Target, Exportin-2 central domain-containing protein from Zea mays (possibly one domain of it): MYQMMQPQIDILLFEIIFPLMCFNDNDQKLWEEDPHEYVRKVYDIIEDLYSPRTAAMDFVSELIRKRGKNNLQKFIHFIVDIFRRYDEAPADLKPYRQKDGALLAIGTLCDKLKQT
Starting binder, a 72-residue minibinder: PSKKERILISEFNIGVARARIIADQIDEASKNGSPEAKRIERALVRELRIANRILFRILDEYDEAEAAAENN

In silico complex, binder last:
Amino acid sequence: MYQMMQPQIDILLFEIIFPLMCFNDNDQKLWEEDPHEYVRKVYDIIEDLYSPRTAAMDFVSELIRKRGKNNLQKFIHFIVDIFRRYDEAPADLKPYRQKDGALLAIGTLCDKLKQT
Amino acid sequence: PSKKERILISEFNIGVARARIIADQIDEASKNGSPEAKRIERALVRELRIANRILFRILDEYDEAEAAAENN
């Protein structure tokens, strides 16, 4: 029964959730135009609770908690592949936004693994 | 699967499809500098939270059923 759901979970995790964890064009614009406001946004407890990035982190944490054995290895391999592509890419083509998302995902996973 | 499970799985799949559409809308609104980007962002969070709660309810039911079977 769970295996019938895995394709939709993969779509949710890799096509919707992970991209929301990544540094995006809005983050880049705000950082460039008003770095003080960017920092205030990142540390705003109310804004953080309702942000798409926080919703994505909550999903990953809960999925690994409930179904880590089905998803953890696949997610780690996805992350490791991002780091490899970053290291191998030419300097002007490095996927820094995906690397930043992968670092956030690792932090979320480390917090979850400490609690087990 | 039970009728209840089929309904929950269907609502989860619909939620994922809605979230994909809304995520595309955020990309478009951000490119155009739309003042509605924040509203669309909140809609995405809402749809993700709903879909996530449905998914995790389904998974809890599977775990409960497995625990009951192991005790019998």

Every structure described here, and every gain, loss or neutral effect, is a computational estimate and not a laboratory measurement.

## Step 1: Ala19Val

Ala19 lies on the binder's first helix, where its small side chain only grazes the target's Ile16. The mutation enlarges that side chain. The new design is predicted to bind more tightly than the starting one, so Val19 is carried forward. Valine now rests against the target's Leu12, and the binder shifts slightly in its modelled position. A likely reason is that the larger nonpolar side chain covers more of this greasy surface.

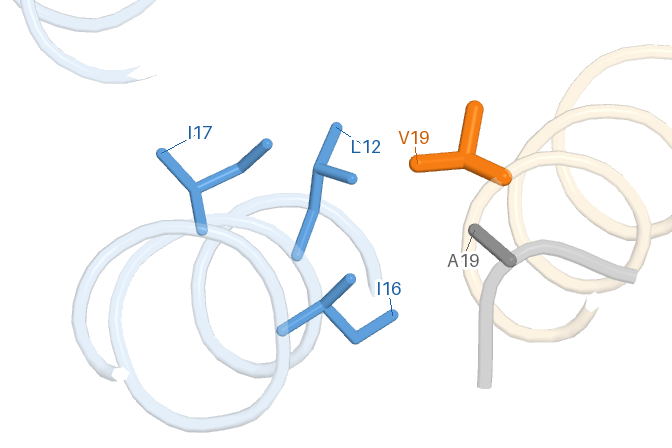
Ala19Val, with the old side chain in gray, the new one in orange and the target's Leu12, Ile16 and Ile17 in blue. In every panel, a dashed line is a polar contact in that particular model; a bond that most other predictions lack is treated as absent in the text.

## Step 2: Arg42Met + Val45Met + Arg46Phe + Leu59Asp

All four positions are on the second helix. Arg42 pairs with the target's Asp48 and lies against its Tyr50, which Arg46 also touches. Val45 contacts Tyr50, Ser51 and Pro52, while Leu59 meets Met5 and Arg67. Together, the mutations are expected to hurt binding badly, and none is kept. Met42 retains Tyr50 but cannot pair with Asp48, Phe46 finds no lasting contact, and Asp59 gains a salt bridge to Arg67 while losing Met5. The lost charge pair may contribute, though the four effects cannot be separated.

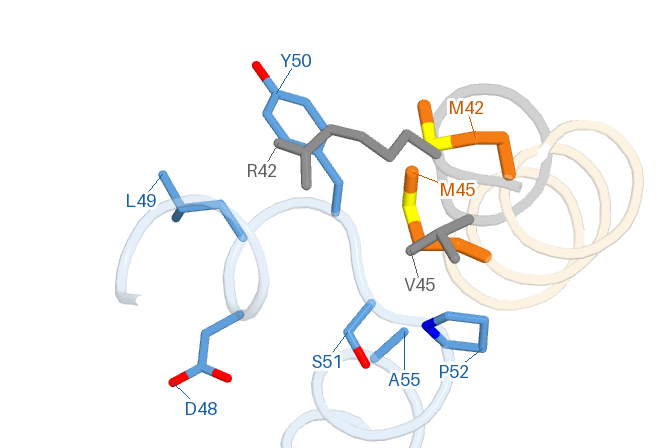
Arg42Met and Val45Met beside the target's Asp48, Leu49, Tyr50, Ser51, Pro52 and Ala55.

## Step 3: Leu8Asp + Phe12Tyr

Both residues are on the first helix. Leu8 sits at the edge, just reaching the target's Met5, whereas Phe12 is buried against Met5, Gln8 and Ile9. The pair is expected to be a weaker binder than the best design so far, and is dropped. Tyr12 keeps all three of the phenylalanine's contacts and adds a hydrogen bond to the backbone of Met5; Asp8 touches nothing. Placing a charge beside a nonpolar patch may be the cost, but the pairing leaves this open.

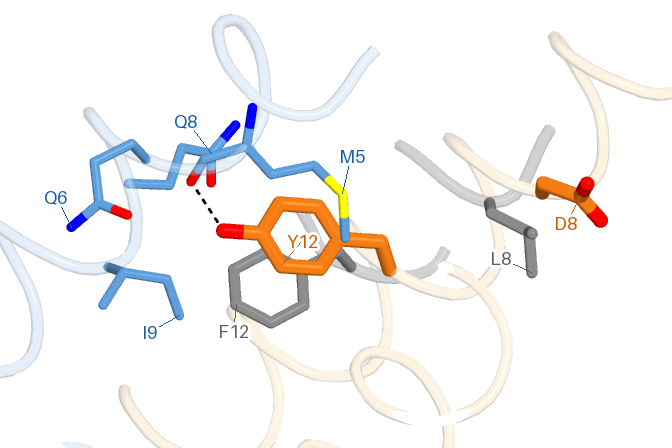
Leu8Asp and Phe12Tyr near the target's Met5, Gln6, Gln8 and Ile9.

## Step 4: Glu41His + Asp63Ser

On the second helix, Glu41 leans on the target's Pro52, and Asp63 forms a salt bridge with Arg67. Changing both is predicted to leave binding about the same, so the best design so far stands. His41 still covers Pro52. Ser63 exchanges the salt bridge for a hydrogen bond to Arg67, and the neighboring Asp60 now pairs with that arginine, which may compensate for the lost charge.

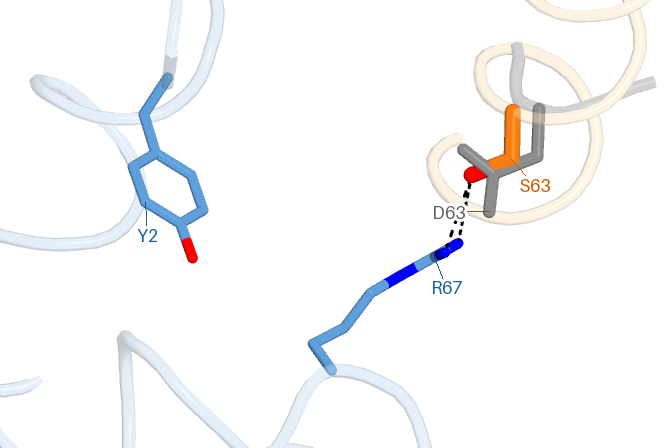
Asp63Ser, with the target's Tyr2 and Arg67.

## Step 5: Asn13Ala

Asn13, on the first helix, lies against the target's Gln8. Trimming it to alanine, with nothing else altered, is predicted to make the design bind more weakly, and asparagine stays. Ala13 still touches Gln8, so the local contact does not explain the loss. The binder's pose does shift, however: Ile9 leaves Met4 and Ala23 leaves Leu20, which may account for part of it.

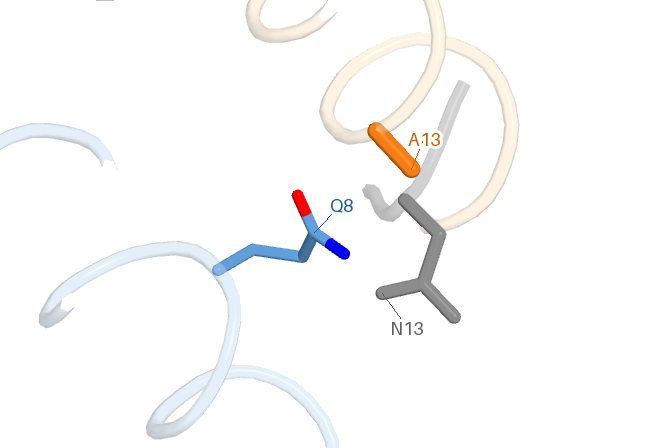
Asn13Ala, with the target's Gln8.

## Step 6: Ile9Met + Asp27Tyr + Glu41His + Tyr62Phe

Ile9, on the first helix, covers the target's Met4 and Met5. Asp27, near that helix's end, has no steady contact. On the second helix, Glu41 leans on Pro52 and Tyr62 on Met5. The combination is expected to be a stronger binder, and all four mutations are carried forward. Met9 and His41 keep the earlier contacts, and Phe62 adds Met4. The clearest change is Tyr27, which covers the target's Asn24 and Asn26 while its backbone hydrogen-bonds to Asn26. This new contact area may well help, but no single mutation can be credited.

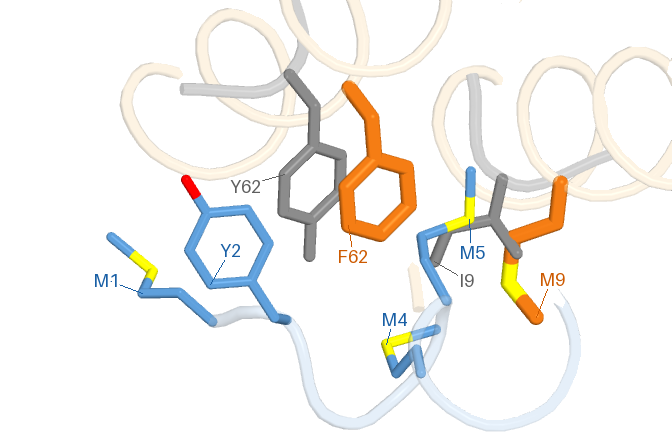
Ile9Met and Tyr62Phe around the target's Met1, Tyr2, Met4 and Met5.

## Step 7: Leu8Trp + His41Phe

Leu8 again only brushes the target's Met5, and His41 rests on Pro52. With both replaced by larger aromatic residues, the design is predicted to bind more weakly than the best so far, and neither is kept. Trp8 gains nothing over leucine despite its bulk. Phe41 holds Pro52 and adds Phe23, yet Tyr27 loses its contact with Asn24. The added bulk may disturb the neighboring fit, though the contacts give no firm answer.

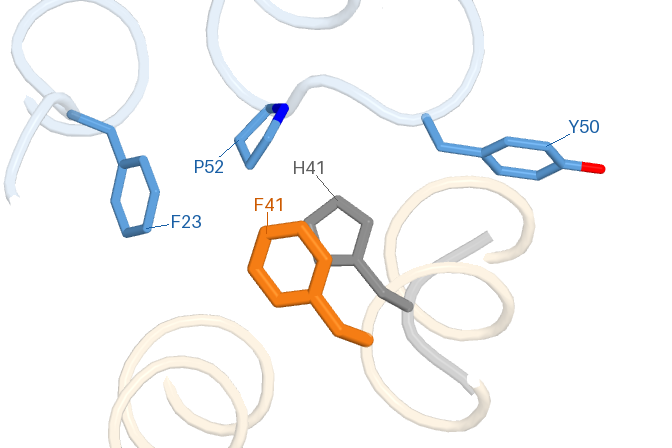
His41Phe, with the target's Phe23, Tyr50 and Pro52.

## Step 8: Phe12Glu + Asn13Asp + Ala23Met + Leu48Val

Three of these positions line the first helix: Phe12 against the target's Met5, Gln8 and Ile9, Asn13 against Gln8, and Ala23 against Leu20. Leu48, on the second, lightly touches Leu20 and Ala55. Together the mutations are expected to make a far weaker binder, and all are discarded. The modelled complex is too uncertain for any new contacts to be read. Putting a negative charge where Phe12 was buried among nonpolar neighbors is a plausible cause, but it is not isolated.

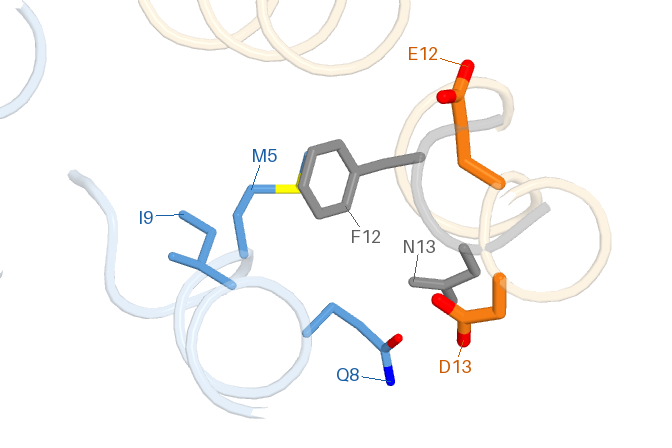
Phe12Glu and Asn13Asp, laid onto the earlier design's pose, with the target's Met5, Gln8 and Ile9.

## Step 9: Phe62Leu

Phe62, toward the end of the second helix, covers the target's Met4 and Met5. Swapping it for leucine is predicted to make almost no difference, so phenylalanine remains. Leu62 gives up Met4 but keeps Met5. Both side chains are nonpolar, which probably explains why this spot accepts either.

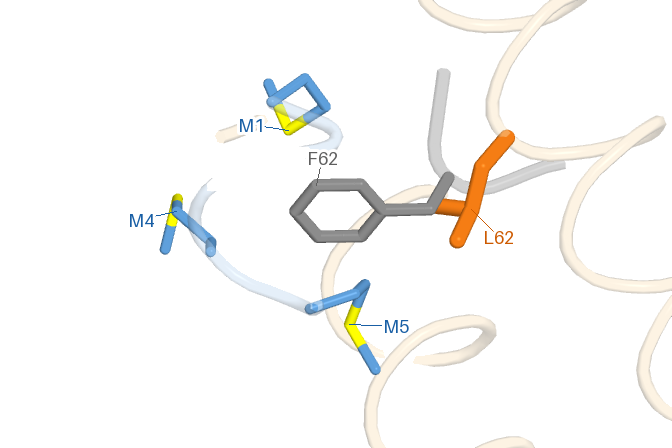
Phe62Leu, with the target's Met1, Met4 and Met5.

## Step 10: Asn13Pro + Ser30Gly

Asn13 touches the target's Gln8, and Ser30, at the far end of the first helix, touches Asn26. This double mutation is predicted to bind more tightly, and both changes join the best design so far. Pro13 maintains the Gln8 contact, while Gly30 merely skims Asn26. The contacts do not show why this helps, particularly as proline is usually awkward within a helix, and the two contributions cannot be told apart.

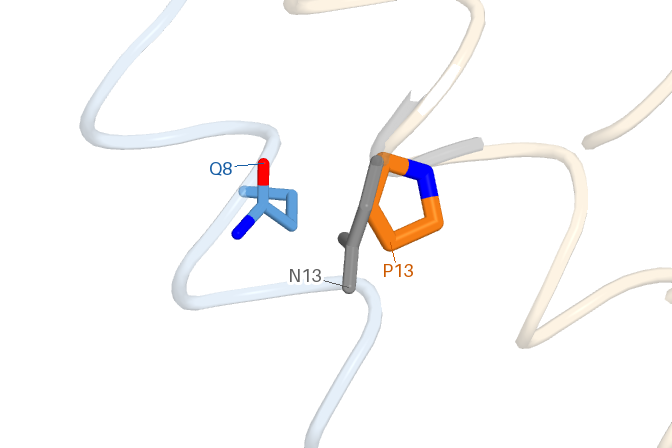
Asn13Pro, with the target's Gln8.

## Step 11: Leu8Val + Gly30Val

Leu8 makes its usual slight contact with the target's Met5, and Gly30 skims Asn26. The two valines together are expected to hurt severely, and they are not kept. Val8 reaches nothing. Val30 does cover Phe23 and Asn26, but Tyr27 loses both its packing on Asn26 and its backbone hydrogen bond there. Val30's extra bulk may crowd out Tyr27, although Leu8Val could also play a part.

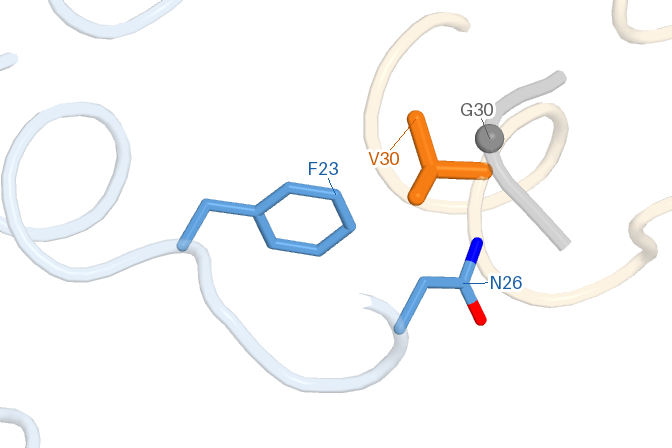
Gly30Val, with the target's Phe23 and Asn26.

## Step 12: Ile58Thr

Ile58, on the second helix, makes only slight contact with the target's Met5. Its replacement by threonine is predicted to be neutral, and isoleucine is retained. Thr58 has no steady contact at all. Since so little was touched beforehand, there was probably little to lose.

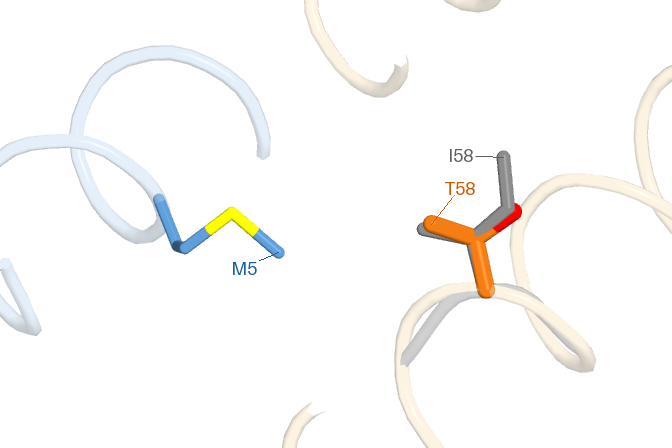
Ile58Thr, with the target's Met5.

## Step 13: Tyr27Gln + Leu55Glu

Tyr27 covers the target's Asn24 and Asn26 and hydrogen-bonds to Asn26 through its backbone. Leu55, on the second helix, rests on Leu12. The pair is expected to be a weaker binder, so both original residues stay. Gln27 keeps the backbone hydrogen bond but loses the packing; Glu55 still touches Leu12, now with a charged side chain against a nonpolar one. Either change could be responsible.

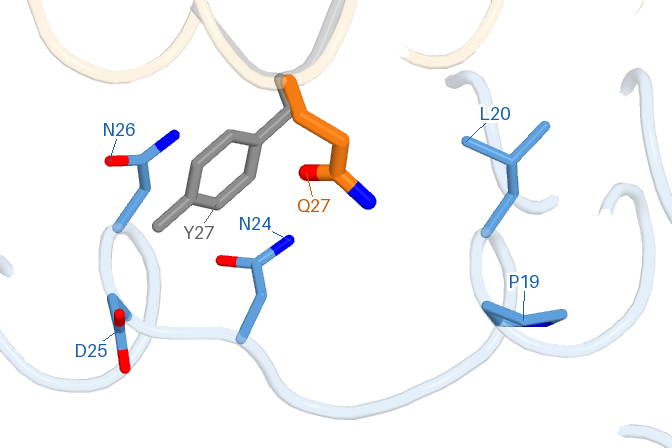
Tyr27Gln, with the target's Pro19, Leu20, Asn24, Asp25 and Asn26.

## Step 14: Pro13Asn + Val19Leu + Lys31Leu + Leu48Tyr

Pro13 lies on the target's Gln8 and Val19 on Leu12. Lys31 skims Asn26 and Lys29, and Leu48 skims Leu20 and Ala55. The four mutations together are predicted to weaken binding greatly, and the best design so far is unchanged. Yet the new residues touch more: Leu19 adds Ile16, Leu31 settles on Asn26, and Tyr48 reaches Ile17, Leu20 and Ala55. Elsewhere, Tyr27 loses Asn26 and Val45 loses Ser51. Larger side chains may be straining the fit, but this is uncertain.

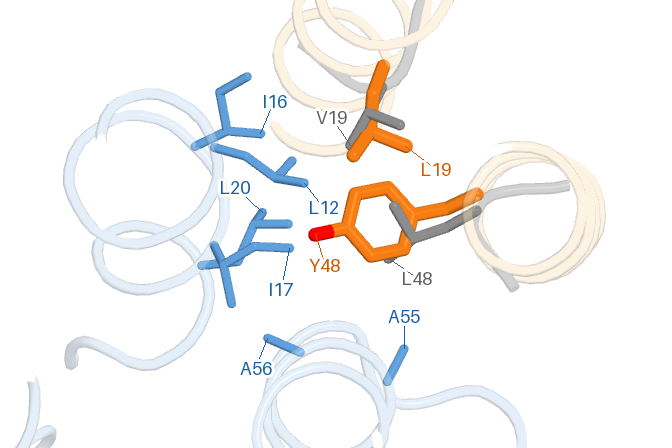
Val19Leu and Leu48Tyr among the target's Leu12, Ile16, Ile17, Leu20, Ala55 and Ala56.

## Step 15: Arg42Lys + Leu48Phe + Asn52Gln + Ile58Leu

All four are on the second helix. Arg42 covers the target's Tyr50, Leu48 grazes Leu20 and Ala55, Asn52 lies on Phe59, and Ile58 grazes Met5. The set is expected to hurt, and none is adopted. Lys42 keeps Tyr50, Phe48 extends to Ile17, and Gln52 adds a hydrogen bond to the backbone of Ala55, while Leu58 touches nothing. Ala23 meanwhile loses Leu20. Bulk at position 48 may again be poorly accommodated, though the group does not prove it.

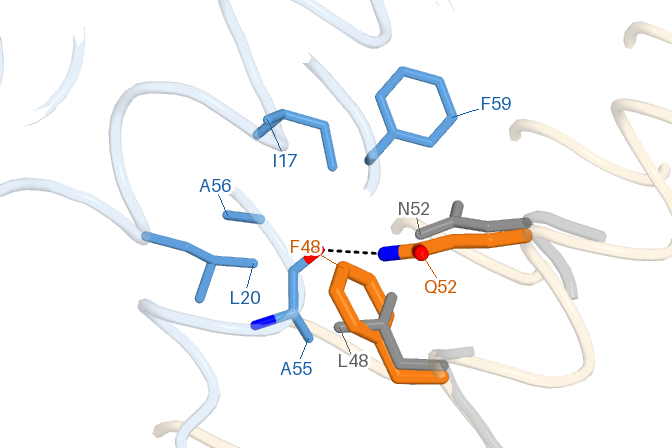
Leu48Phe and Asn52Gln near the target's Ile17, Leu20, Ala55, Ala56 and Phe59.

## Step 16: Pro13Thr + Val16Lys

Pro13 lies on the target's Gln8, and Val16, one turn along the first helix, on Leu12. The double mutation is predicted to perform on a par with the best design so far, and is not carried forward. Thr13 only skims Gln8, but Lys16 spreads over Gln8, Ile11 and Leu12. Lysine's long carbon chain can probably cover nonpolar residues despite its charged tip.

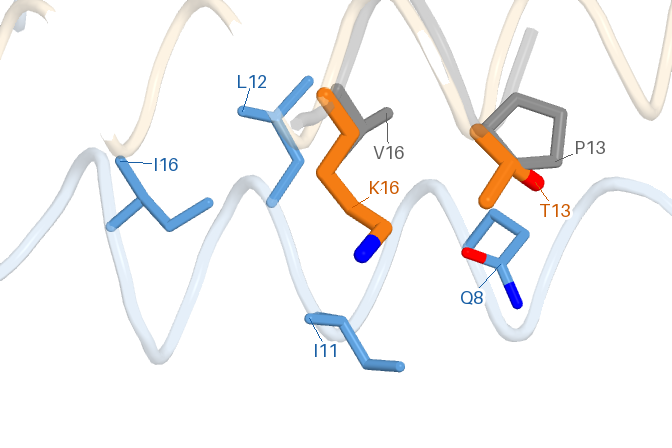
Pro13Thr and Val16Lys, with the target's Gln8, Ile11, Leu12 and Ile16.

## The final design

The overall best is the design reached at step 10, predicted to bind far more tightly than the start. It carries Ile9Met, Asn13Pro, Ala19Val, Asp27Tyr, Ser30Gly, Glu41His and Tyr62Phe.

Final binder: PSKKERILMSEFPIGVARVRIIADQIYEAGKNGSPEAKRIHRALVRELRIANRILFRILDEFDEAEAAAENN

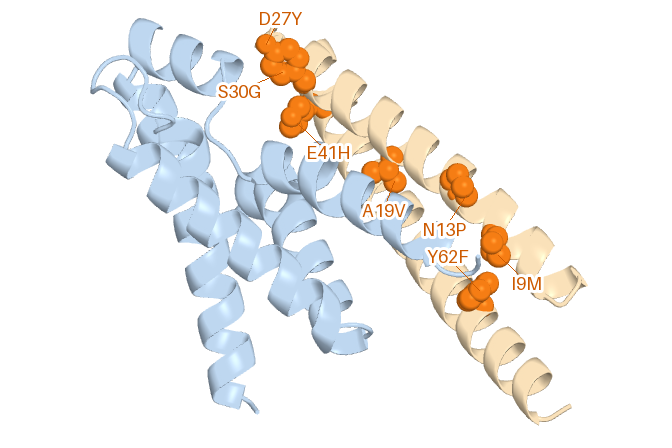
The whole final complex, target in pale blue and binder in pale orange, with side chains that differ from the start as orange spheres.

## What this target favors in a binder

The predictions favor a nonpolar stripe along the first helix. Met9 and Phe12 cover the target's Met4, Met5 and Ile9, and Val19 covers Leu12; Ala19Val is the one gain isolated to a single mutation. An aromatic residue is a sound choice at 12, while a negative charge there looks risky. Position 16 appears to tolerate valine or lysine. Position 13 is sensitive: alanine alone is unfavorable, and proline arrived in a gain shared with Gly30.

At the first helix's end, Tyr27 beside a small residue at 30 looks favorable. On the second helix, Arg42 and Val45 cover Tyr50, and position 41 accepts glutamate or histidine over Pro52. Position 62 needs a nonpolar side chain more than an aromatic ring. Arg20, Arg49, Asp60 and Asp63 match the target's Glu15, Asp58, Lys66 and Arg67 with opposite charges, though Ser63 was tolerated alongside His41.

Changes at position 8, and larger residues at 48, appear only in weaker combinations, so they are best avoided but not proven harmful. More contacts did not reliably mean a better prediction; preserving the fit of the neighbors seems to matter as much.